Substitutions in a nanobody designed against TsaE

The target is TsaE from a Tissierellia bacterium, a protein involved in making the tRNA modification threonylcarbamoyladenosine. The site consists of a glycine-rich loop, the helix that follows it, and neighbouring surfaces bearing aromatic and polar side chains.

Target sequence: MEYRSRSLEDTKQLAQAMAKKRPPIILLEGDLGAGKTTFTRFFAESLGITEPVTSPTFSIVKHYPEPVSFVHMDLYRIEDEEELYHIGFDDYLDADHVLIEWPEVAGDLLPENALRLSIRFDGDERVFEWEEADDPGL

The binder is a nanobody of 118 residues, which starts as: QVQLQESGGGLVQPGGSLRLSCAASGSLSDNTAVGWYRQVPGKERELVATILGRRYPRFADSARGRFTISRGNAKNTVYLQMNNLKPEDTAVYYCWSVDVDDDEVQTWGQGTQVTVSS

Folding the sequences together gives this model.
Amino acid sequence: MEYRSRSLEDTKQLAQAMAKKRPPIILLEGDLGAGKTTFTRFFAESLGITEPVTSPTFSIVKHYPEPVSFVHMDLYRIEDEEELYHIGFDDYLDADHVLIEWPEVAGDLLPENALRLSIRFDGDERVFEWEEADDPGL
Amino acid sequence: QVQLQESGGGLVQPGGSLRLSCAASGSLSDNTAVGWYRQVPGKERELVATILGRRYPRFADSARGRFTISRGNAKNTVYLQMNNLKPEDTAVYYCWSVDVDDDEVQTWGQGTQVTVSS
């Protein structure tokens, strides 16, 4: 499945549709600047989170406990699975919703029910891709 | 808003080397990733290399093993060292930056031409 975003409003619309599915875990793939953190802000807003959502590239994990438990992770700086064990990766997966940027290093630790979403540039646009089973019905 | 200016482009023979510089108009924060894209006329810009801080370089497959990226001590300059250049490396090279906390905050340089003569 493919979605072209030509504006922040287009990205917001996709994030709202994905939030309505109430996915337990979203995996965001894409290069720096592709729109992962922007999507995450809109997704968190759709869950009712009012705190500013900023990238956890340096903190690795940020937890937003209300109104639902939302965990935002960024694994950009993680080199191996051992570091994931040290931060308690498995415990964070118990939140109501988990969103993980740069998920590739987590490998087999990623649950089967995760929604994989990839974002790439295409000119001035962003192209979001996901599997048909996860289609939010836009 | 930081402005970016590239330099160091030019004409080089296949197998040669060039060093591109990207100078920022102000100090780059630790939350800023800086890198290089390139564009061949009629094609999309493609990522070449990025660096976050001084310690987290990433490379496109086409650049891995031939190019290195580094950030100067003053935090205002990023370098792309390009070795073993090939004709397919001919492109306009753009310096680029993004705020990792808000990836809508991005800046592009004006570009510098690299030509690898056949």

Both chains are numbered sequentially, without an antibody numbering scheme. All structures here are computer models, and every effect on binding is predicted from them rather than measured.

At the start, the binder's CDR3 loop lies along target Gly33 to Thr38 and reaches target Arg41 and Ser55, while CDR2 meets target Phe58, Tyr76, Arg77 and Trp102. Each variant is made from the parent sequence, meaning the best design so far.

Applied together, Pro57 to Thr in CDR2 and Val98 to Thr in CDR3 are predicted to benefit binding. Binder Val98 only grazes target Leu32 and Gly33, whereas threonine settles against Gly33. Binder position 57 has no lasting contact either way, but replacing proline could alter the loop's shape, so neither substitution can take sole credit. Both are carried forward.

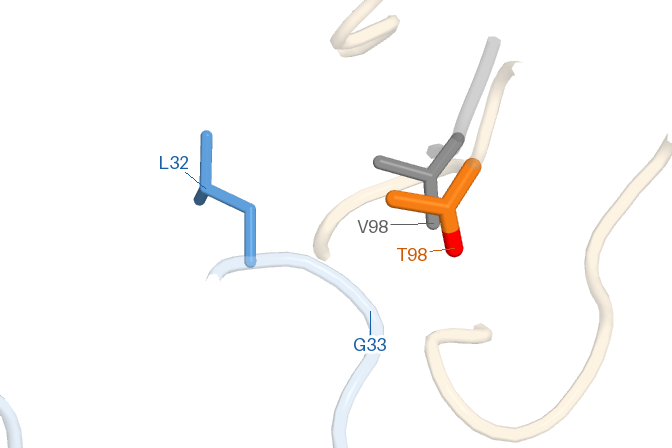
Binder Val98 to Thr beside target Leu32 and Gly33, with the old side chain gray, the new one orange and target residues blue. In every panel, a dashed line is a polar contact in that particular model; only those that persist from model to model count as bonds in the text.

Once Asp101 in CDR3 becomes Thr, the binder is expected to grip far more loosely than the parent sequence does. The aspartate hydrogen-bonds to the backbone of target Ser55 and, through its own backbone, to target Arg41. Threonine makes neither bond, perhaps because its short, branched side chain fits poorly here.

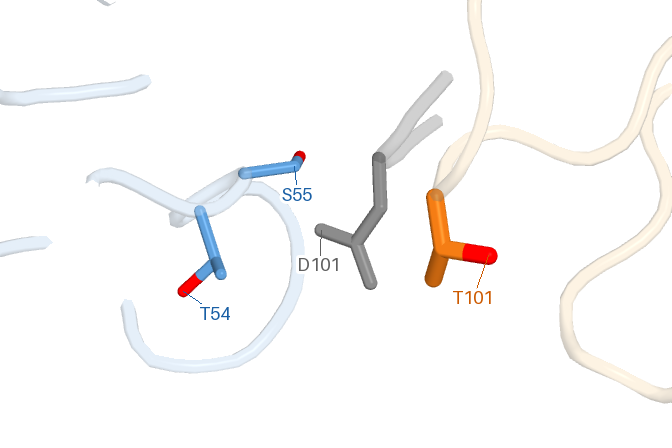
Binder Asp101 to Thr, with target Thr54 and Ser55.

Predicted binding improves after Glu104 to Asp in CDR3. Both residues rest against target Leu8 and Thr38 and hydrogen-bond to target Thr38 and Arg126. The shorter side chain may be easier to hold in place, but the contacts do not explain the gain. Asp104 joins the parent sequence.

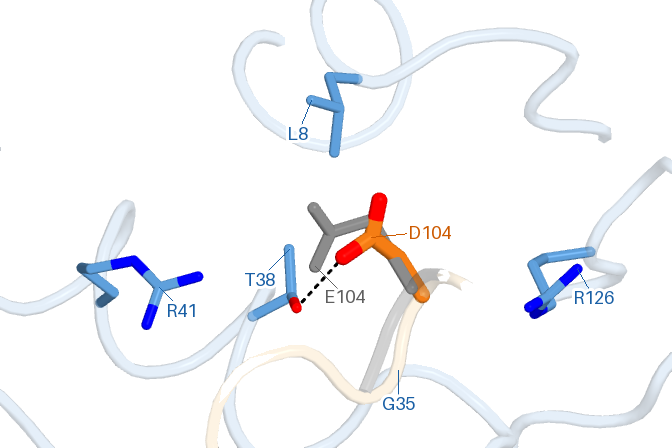
Binder Glu104 to Asp, with target Leu8, Thr38 and Arg126.

The Asp103 to Gly variant, also in CDR3, is modelled as a much weaker binder. The aspartate hydrogen-bonds to the backbone of target Lys36, Thr37 and Thr38, at the start of the helix. Backbone NH groups in a helix's first turn lack partners within it and make a natural seat for a carboxylate. Glycine leaves that seat empty and merely brushes target Gly33 and Ala34.

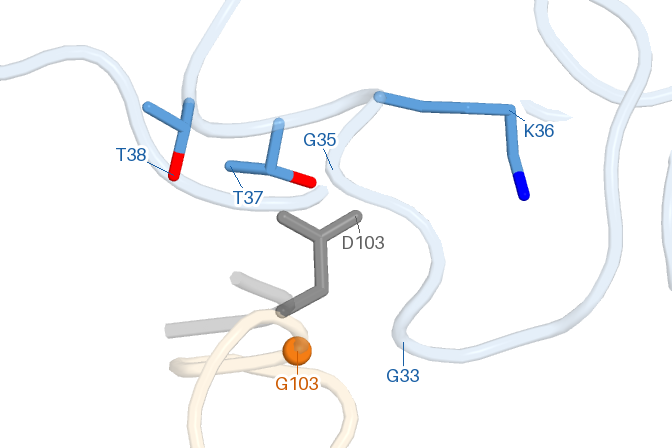
Binder Asp103 to Gly, with target Gly33 and Gly35 through Thr38.

In CDR2, Arg58 to Val is predicted to be highly detrimental to binding. Arginine lies against target Tyr76 and Trp102 and hydrogen-bonds to the Tyr76 backbone. Valine retains only the packing with Tyr76, probably because it lacks both the reach and the polar tip.

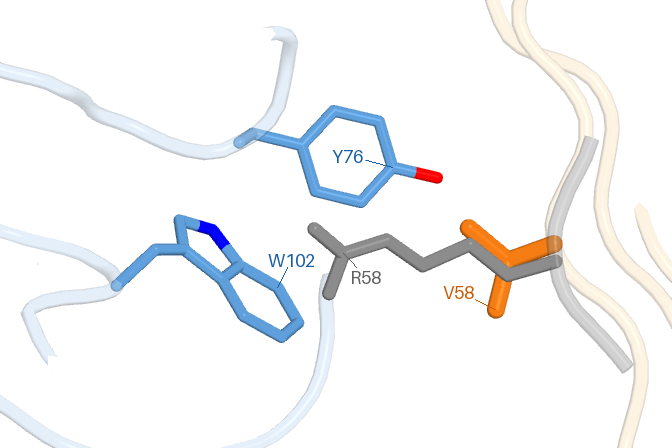
Binder Arg58 to Val, with target Tyr76 and Trp102.

With Leu52 to Gln in CDR2 and Val100 to Ile in CDR3, the binder is expected to hold the target much more loosely. Binder Leu52 fits against target Phe58 and Tyr76, while the polar glutamine makes only glancing contacts. Binder Ile100 reaches target Phe58 but loses valine's backbone hydrogen bond to target Thr37. Poorer hydrophobic packing at position 52 is a plausible cause, though the two effects cannot be separated.

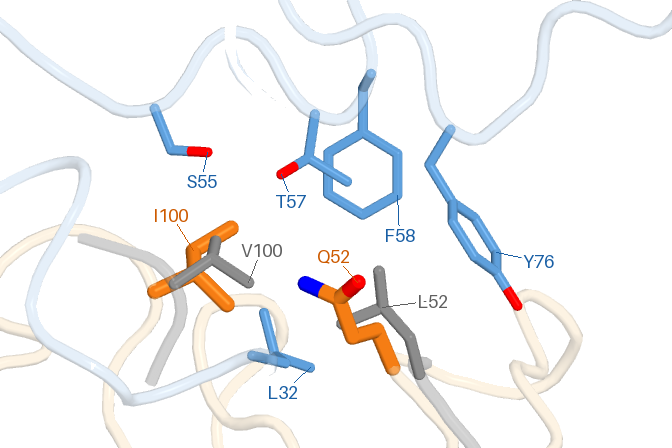
Binder Leu52 to Gln and Val100 to Ile, with target Ser55, Phe58 and Tyr76.

Computed binding deteriorates sharply after Ala33 to Val in CDR1 together with Thr98 to Ala. The new valine gains contact with target Leu32, but alanine gives up threonine's packing against target Leu32 and Gly33. Either the added bulk or the lost packing could be responsible.

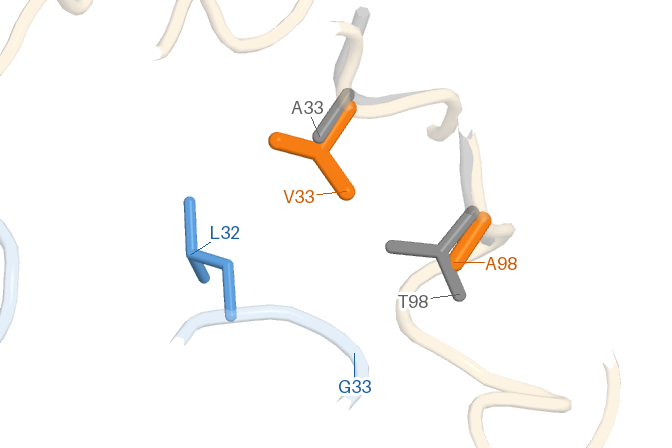
Binder Ala33 to Val and Thr98 to Ala, with target Leu32 and Gly33.

The Gln106 to Pro variant, in CDR3, is predicted to bind far more weakly than the parent sequence. Proline still touches target Phe121, but glutamine's hydrogen bond to the target Gly33 backbone disappears, as does the bond from binder Asp104 to target Thr38. Proline restricts the backbone and has no NH, so it may disturb this whole stretch.

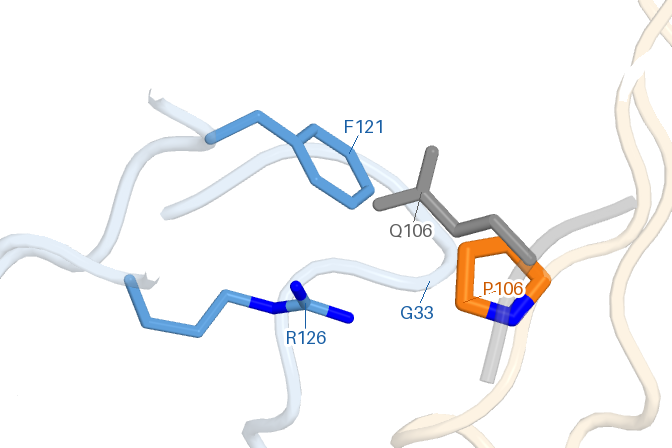
Binder Gln106 to Pro, with target Gly33, Phe121 and Arg126.

Applied to this binder, Asp104 to Asn is predicted to be neutral for binding. The amide preserves the contacts with target Leu8, Thr38 and Arg126, suggesting that size and hydrogen bonding matter more here than negative charge. The parent sequence keeps Asp104.

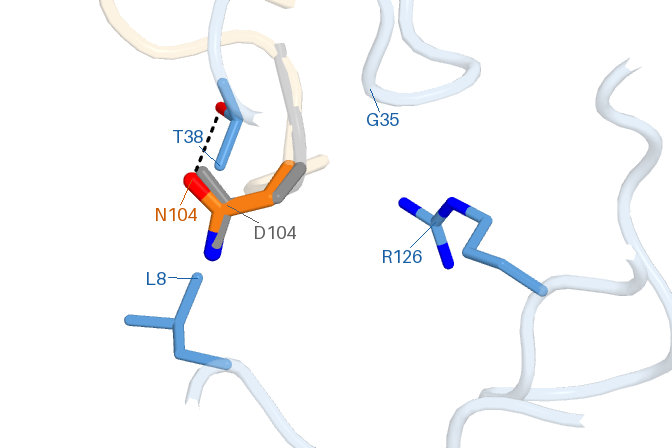
Binder Asp104 to Asn, with target Leu8, Thr38 and Arg126.

Once Val100 to Asp and Gln106 to Phe are made, the binder's predicted grip is far looser. In the parent sequence, Val100 contacts target Thr37 and Ser55, and Gln106 contacts target Gly33 and Phe121. The variant cannot be placed reliably on the target, so there are no new contacts to explain the loss.

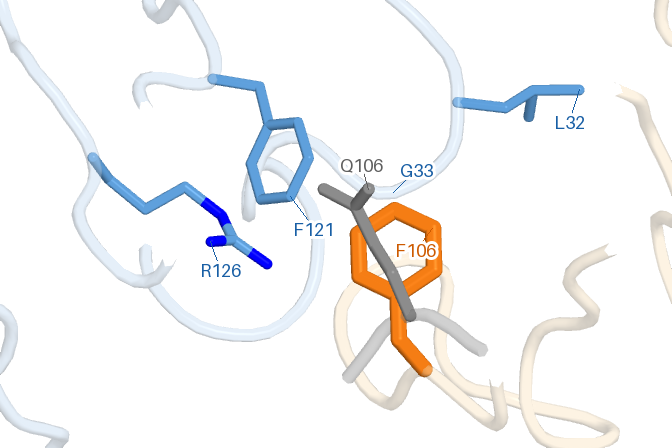
Binder Gln106 to Phe, with target Leu32, Gly33, Phe121 and Arg126.

Modelled binding deteriorates greatly after Asp103 to Gln. Glutamine hydrogen-bonds to the target Gly33 backbone, but the network with target Gly35 through Thr38 is gone. A longer, neutral side chain apparently cannot use the seat at the start of the helix, polar though it is.

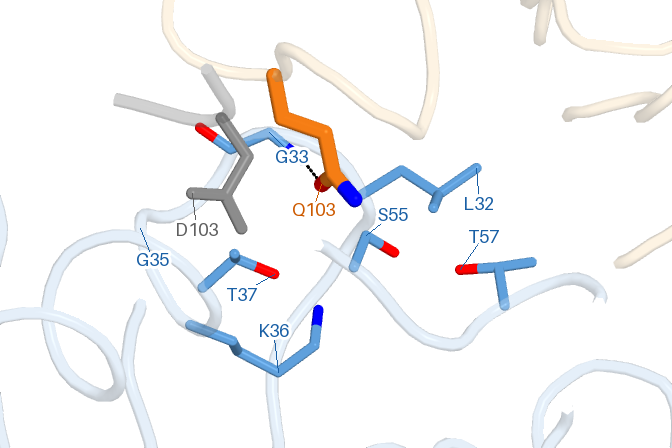
Binder Asp103 to Gln, with target Gly33, Gly35, Lys36 and Thr37.

The variant combining Tyr56 to Leu and Arg58 to Tyr, both in CDR2, is computed to be a much weaker binder. Leucine stays against target Arg77 and meets target Tyr76, but loses the hydrogen bond to Arg77 and the contact with target Phe58. Binder Tyr58, like valine earlier, keeps only packing with target Tyr76. Lost hydrogen bonds at either position may contribute.

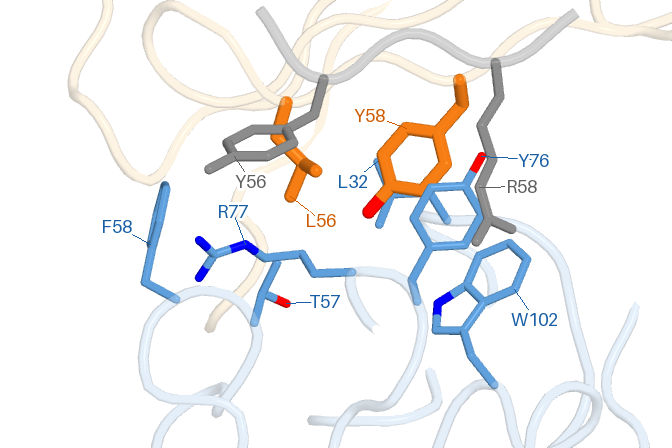
Binder Tyr56 to Leu and Arg58 to Tyr, with target Phe58, Tyr76, Arg77 and Trp102.

On its own, Thr98 to Asn is predicted to be detrimental to binding. Asparagine adds a hydrogen bond to the target Gly33 backbone but no longer rests on target Leu32. Threonine has a methyl group suited to a leucine neighbour, and the new bond seemingly does not repay that lost packing.

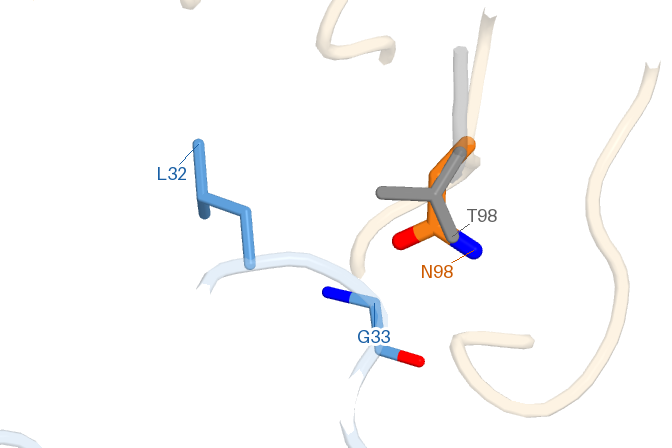
Binder Thr98 to Asn, with target Leu32 and Gly33.

After Gln106 to Leu, the binder is expected to grip about as tightly as the parent sequence does. Leucine lies against target Gly33 and Phe121 without glutamine's hydrogen bond. That bond therefore looks replaceable, which supports a backbone explanation for the proline result. The parent sequence retains Gln106.

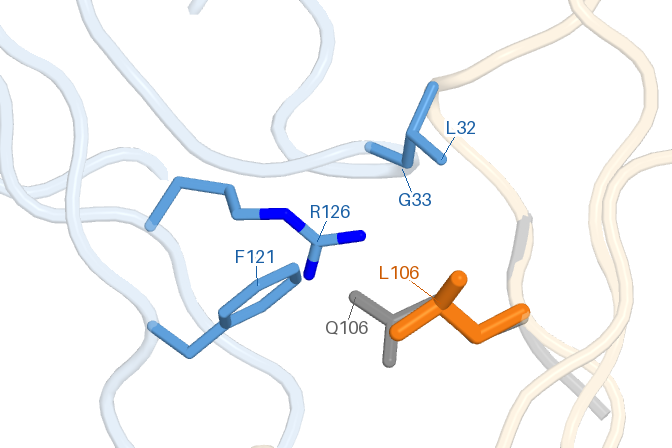
Binder Gln106 to Leu, with target Gly33 and Phe121.

Predicted binding falls steeply after Asp103 to Ser. No dependable arrangement of the complex emerges, so serine's contacts are unknown. Presumably a small hydroxyl cannot replace the carboxylate against the backbone of target Lys36 through Thr38.

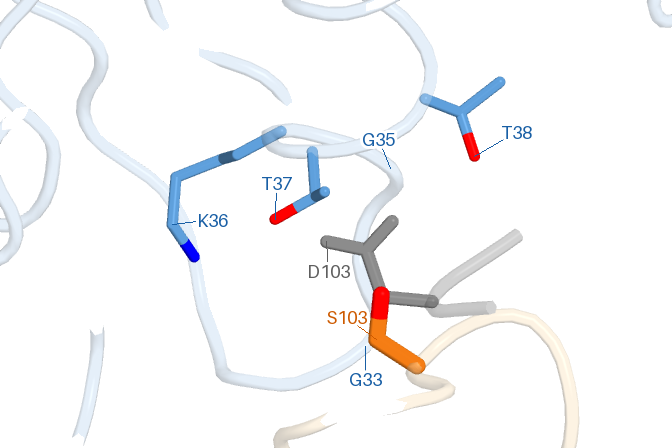
Binder Asp103 to Ser, with target Gly33 and Gly35 through Thr38.

The variant carrying Tyr56 to Trp and Thr98 to Leu is modelled as a far weaker binder. Both larger residues keep their predecessors' packing partners, but tryptophan loses the hydrogen bond to target Arg77, and binder Gln106 loses its bond to target Gly33. Extra bulk may displace polar contacts, although neither substitution is isolated here.

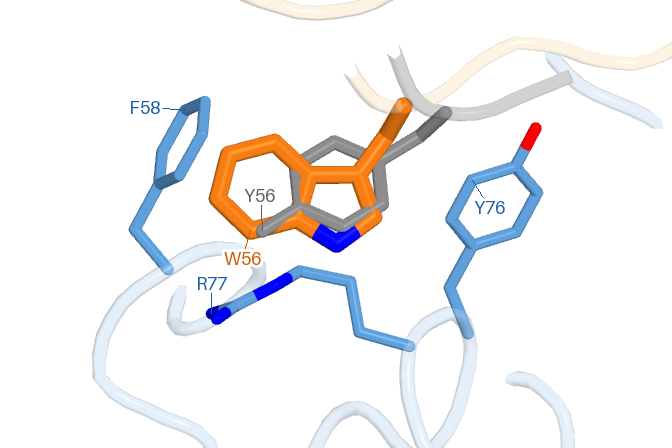
Binder Tyr56 to Trp, with target Phe58, Tyr76 and Arg77.

Applied to this binder, Asp101 to Glu is predicted to be beneficial for binding. Glutamate keeps the hydrogen bonds with target Arg41 and Ser55, adds a salt bridge to Arg41, and lies against target Thr54 and Ser55. The extra methylene probably brings the charge within reach of the arginine. This substitution enters the parent sequence.

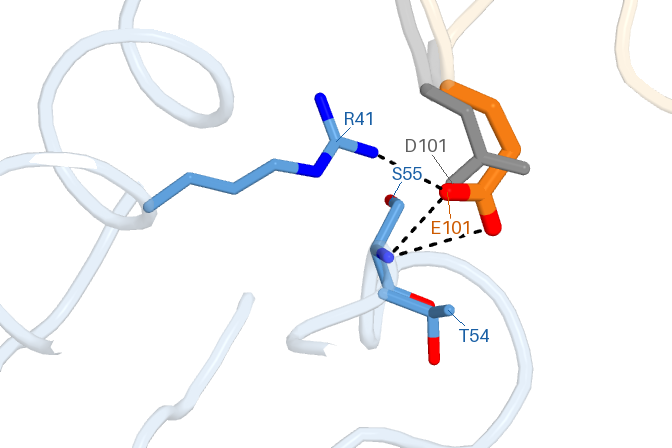
Binder Asp101 to Glu, with target Arg41, Thr54 and Ser55.

Once Thr50 to Asp in CDR2 and Asp104 to Arg are made, the binder is expected to grip more loosely. Binder Asp50 turns faint contacts into packing with target Leu32 and a hydrogen bond to target Tyr76. Binder Arg104 reaches the backbone of target Ser5 and Asp124, but loses the hydrogen bond to target Thr38 and brings positive charge near target Arg126. Repulsion may outweigh the gains, though either substitution could be at fault.

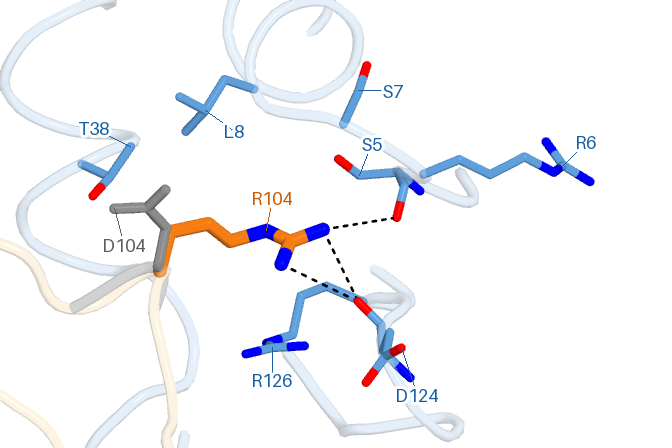
Binder Asp104 to Arg, with target Ser5, Leu8, Thr38, Asp124 and Arg126.

The best design overall carries Pro57 to Thr, Val98 to Thr, Asp101 to Glu and Glu104 to Asp. It is predicted to bind far better than the starting design, and its interface is modelled with confidence.

Final sequence: QVQLQESGGGLVQPGGSLRLSCAASGSLSDNTAVGWYRQVPGKERELVATILGRRYTRFADSARGRFTISRGNAKNTVYLQMNNLKPEDTAVYYCWSTDVEDDDVQTWGQGTQVTVSS

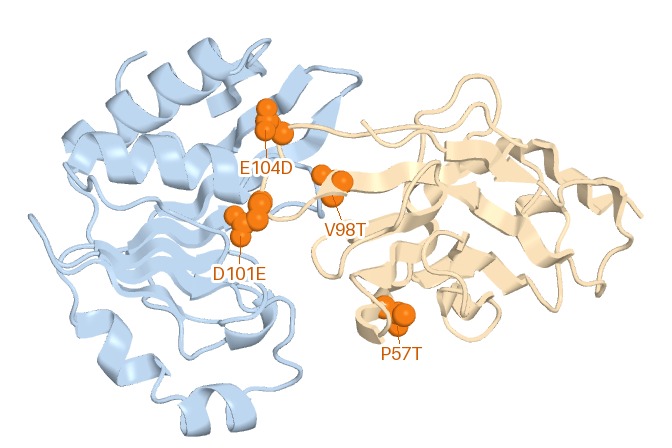
The whole final complex, with the target pale blue, the binder pale orange and side chains that differ from the start as orange spheres.

Against this target, the predictions favor an aspartate at binder position 103, seated on the backbone at the start of the helix. Glycine, glutamine and serine all fare far worse, even though the aspartate sits near the like-charged target Glu101. Around this anchor, they favor glutamate at binder position 101 to reach target Arg41, a short aspartate or asparagine at 104 beside target Thr38, and threonine at 98 against target Leu32 and Gly33. Binder position 106 accepts glutamine or leucine against target Phe121, but not proline.

In CDR2, the predictions favor keeping Arg58 across target Tyr76 and Trp102. Binder Leu52 and Tyr56 also appear worth keeping, and positive charge near target Arg126 worth avoiding, though that evidence comes from paired substitutions. Above all, the predictions argue against trading binder Arg58 or the acids at 101 and 103 for small, neutral side chains.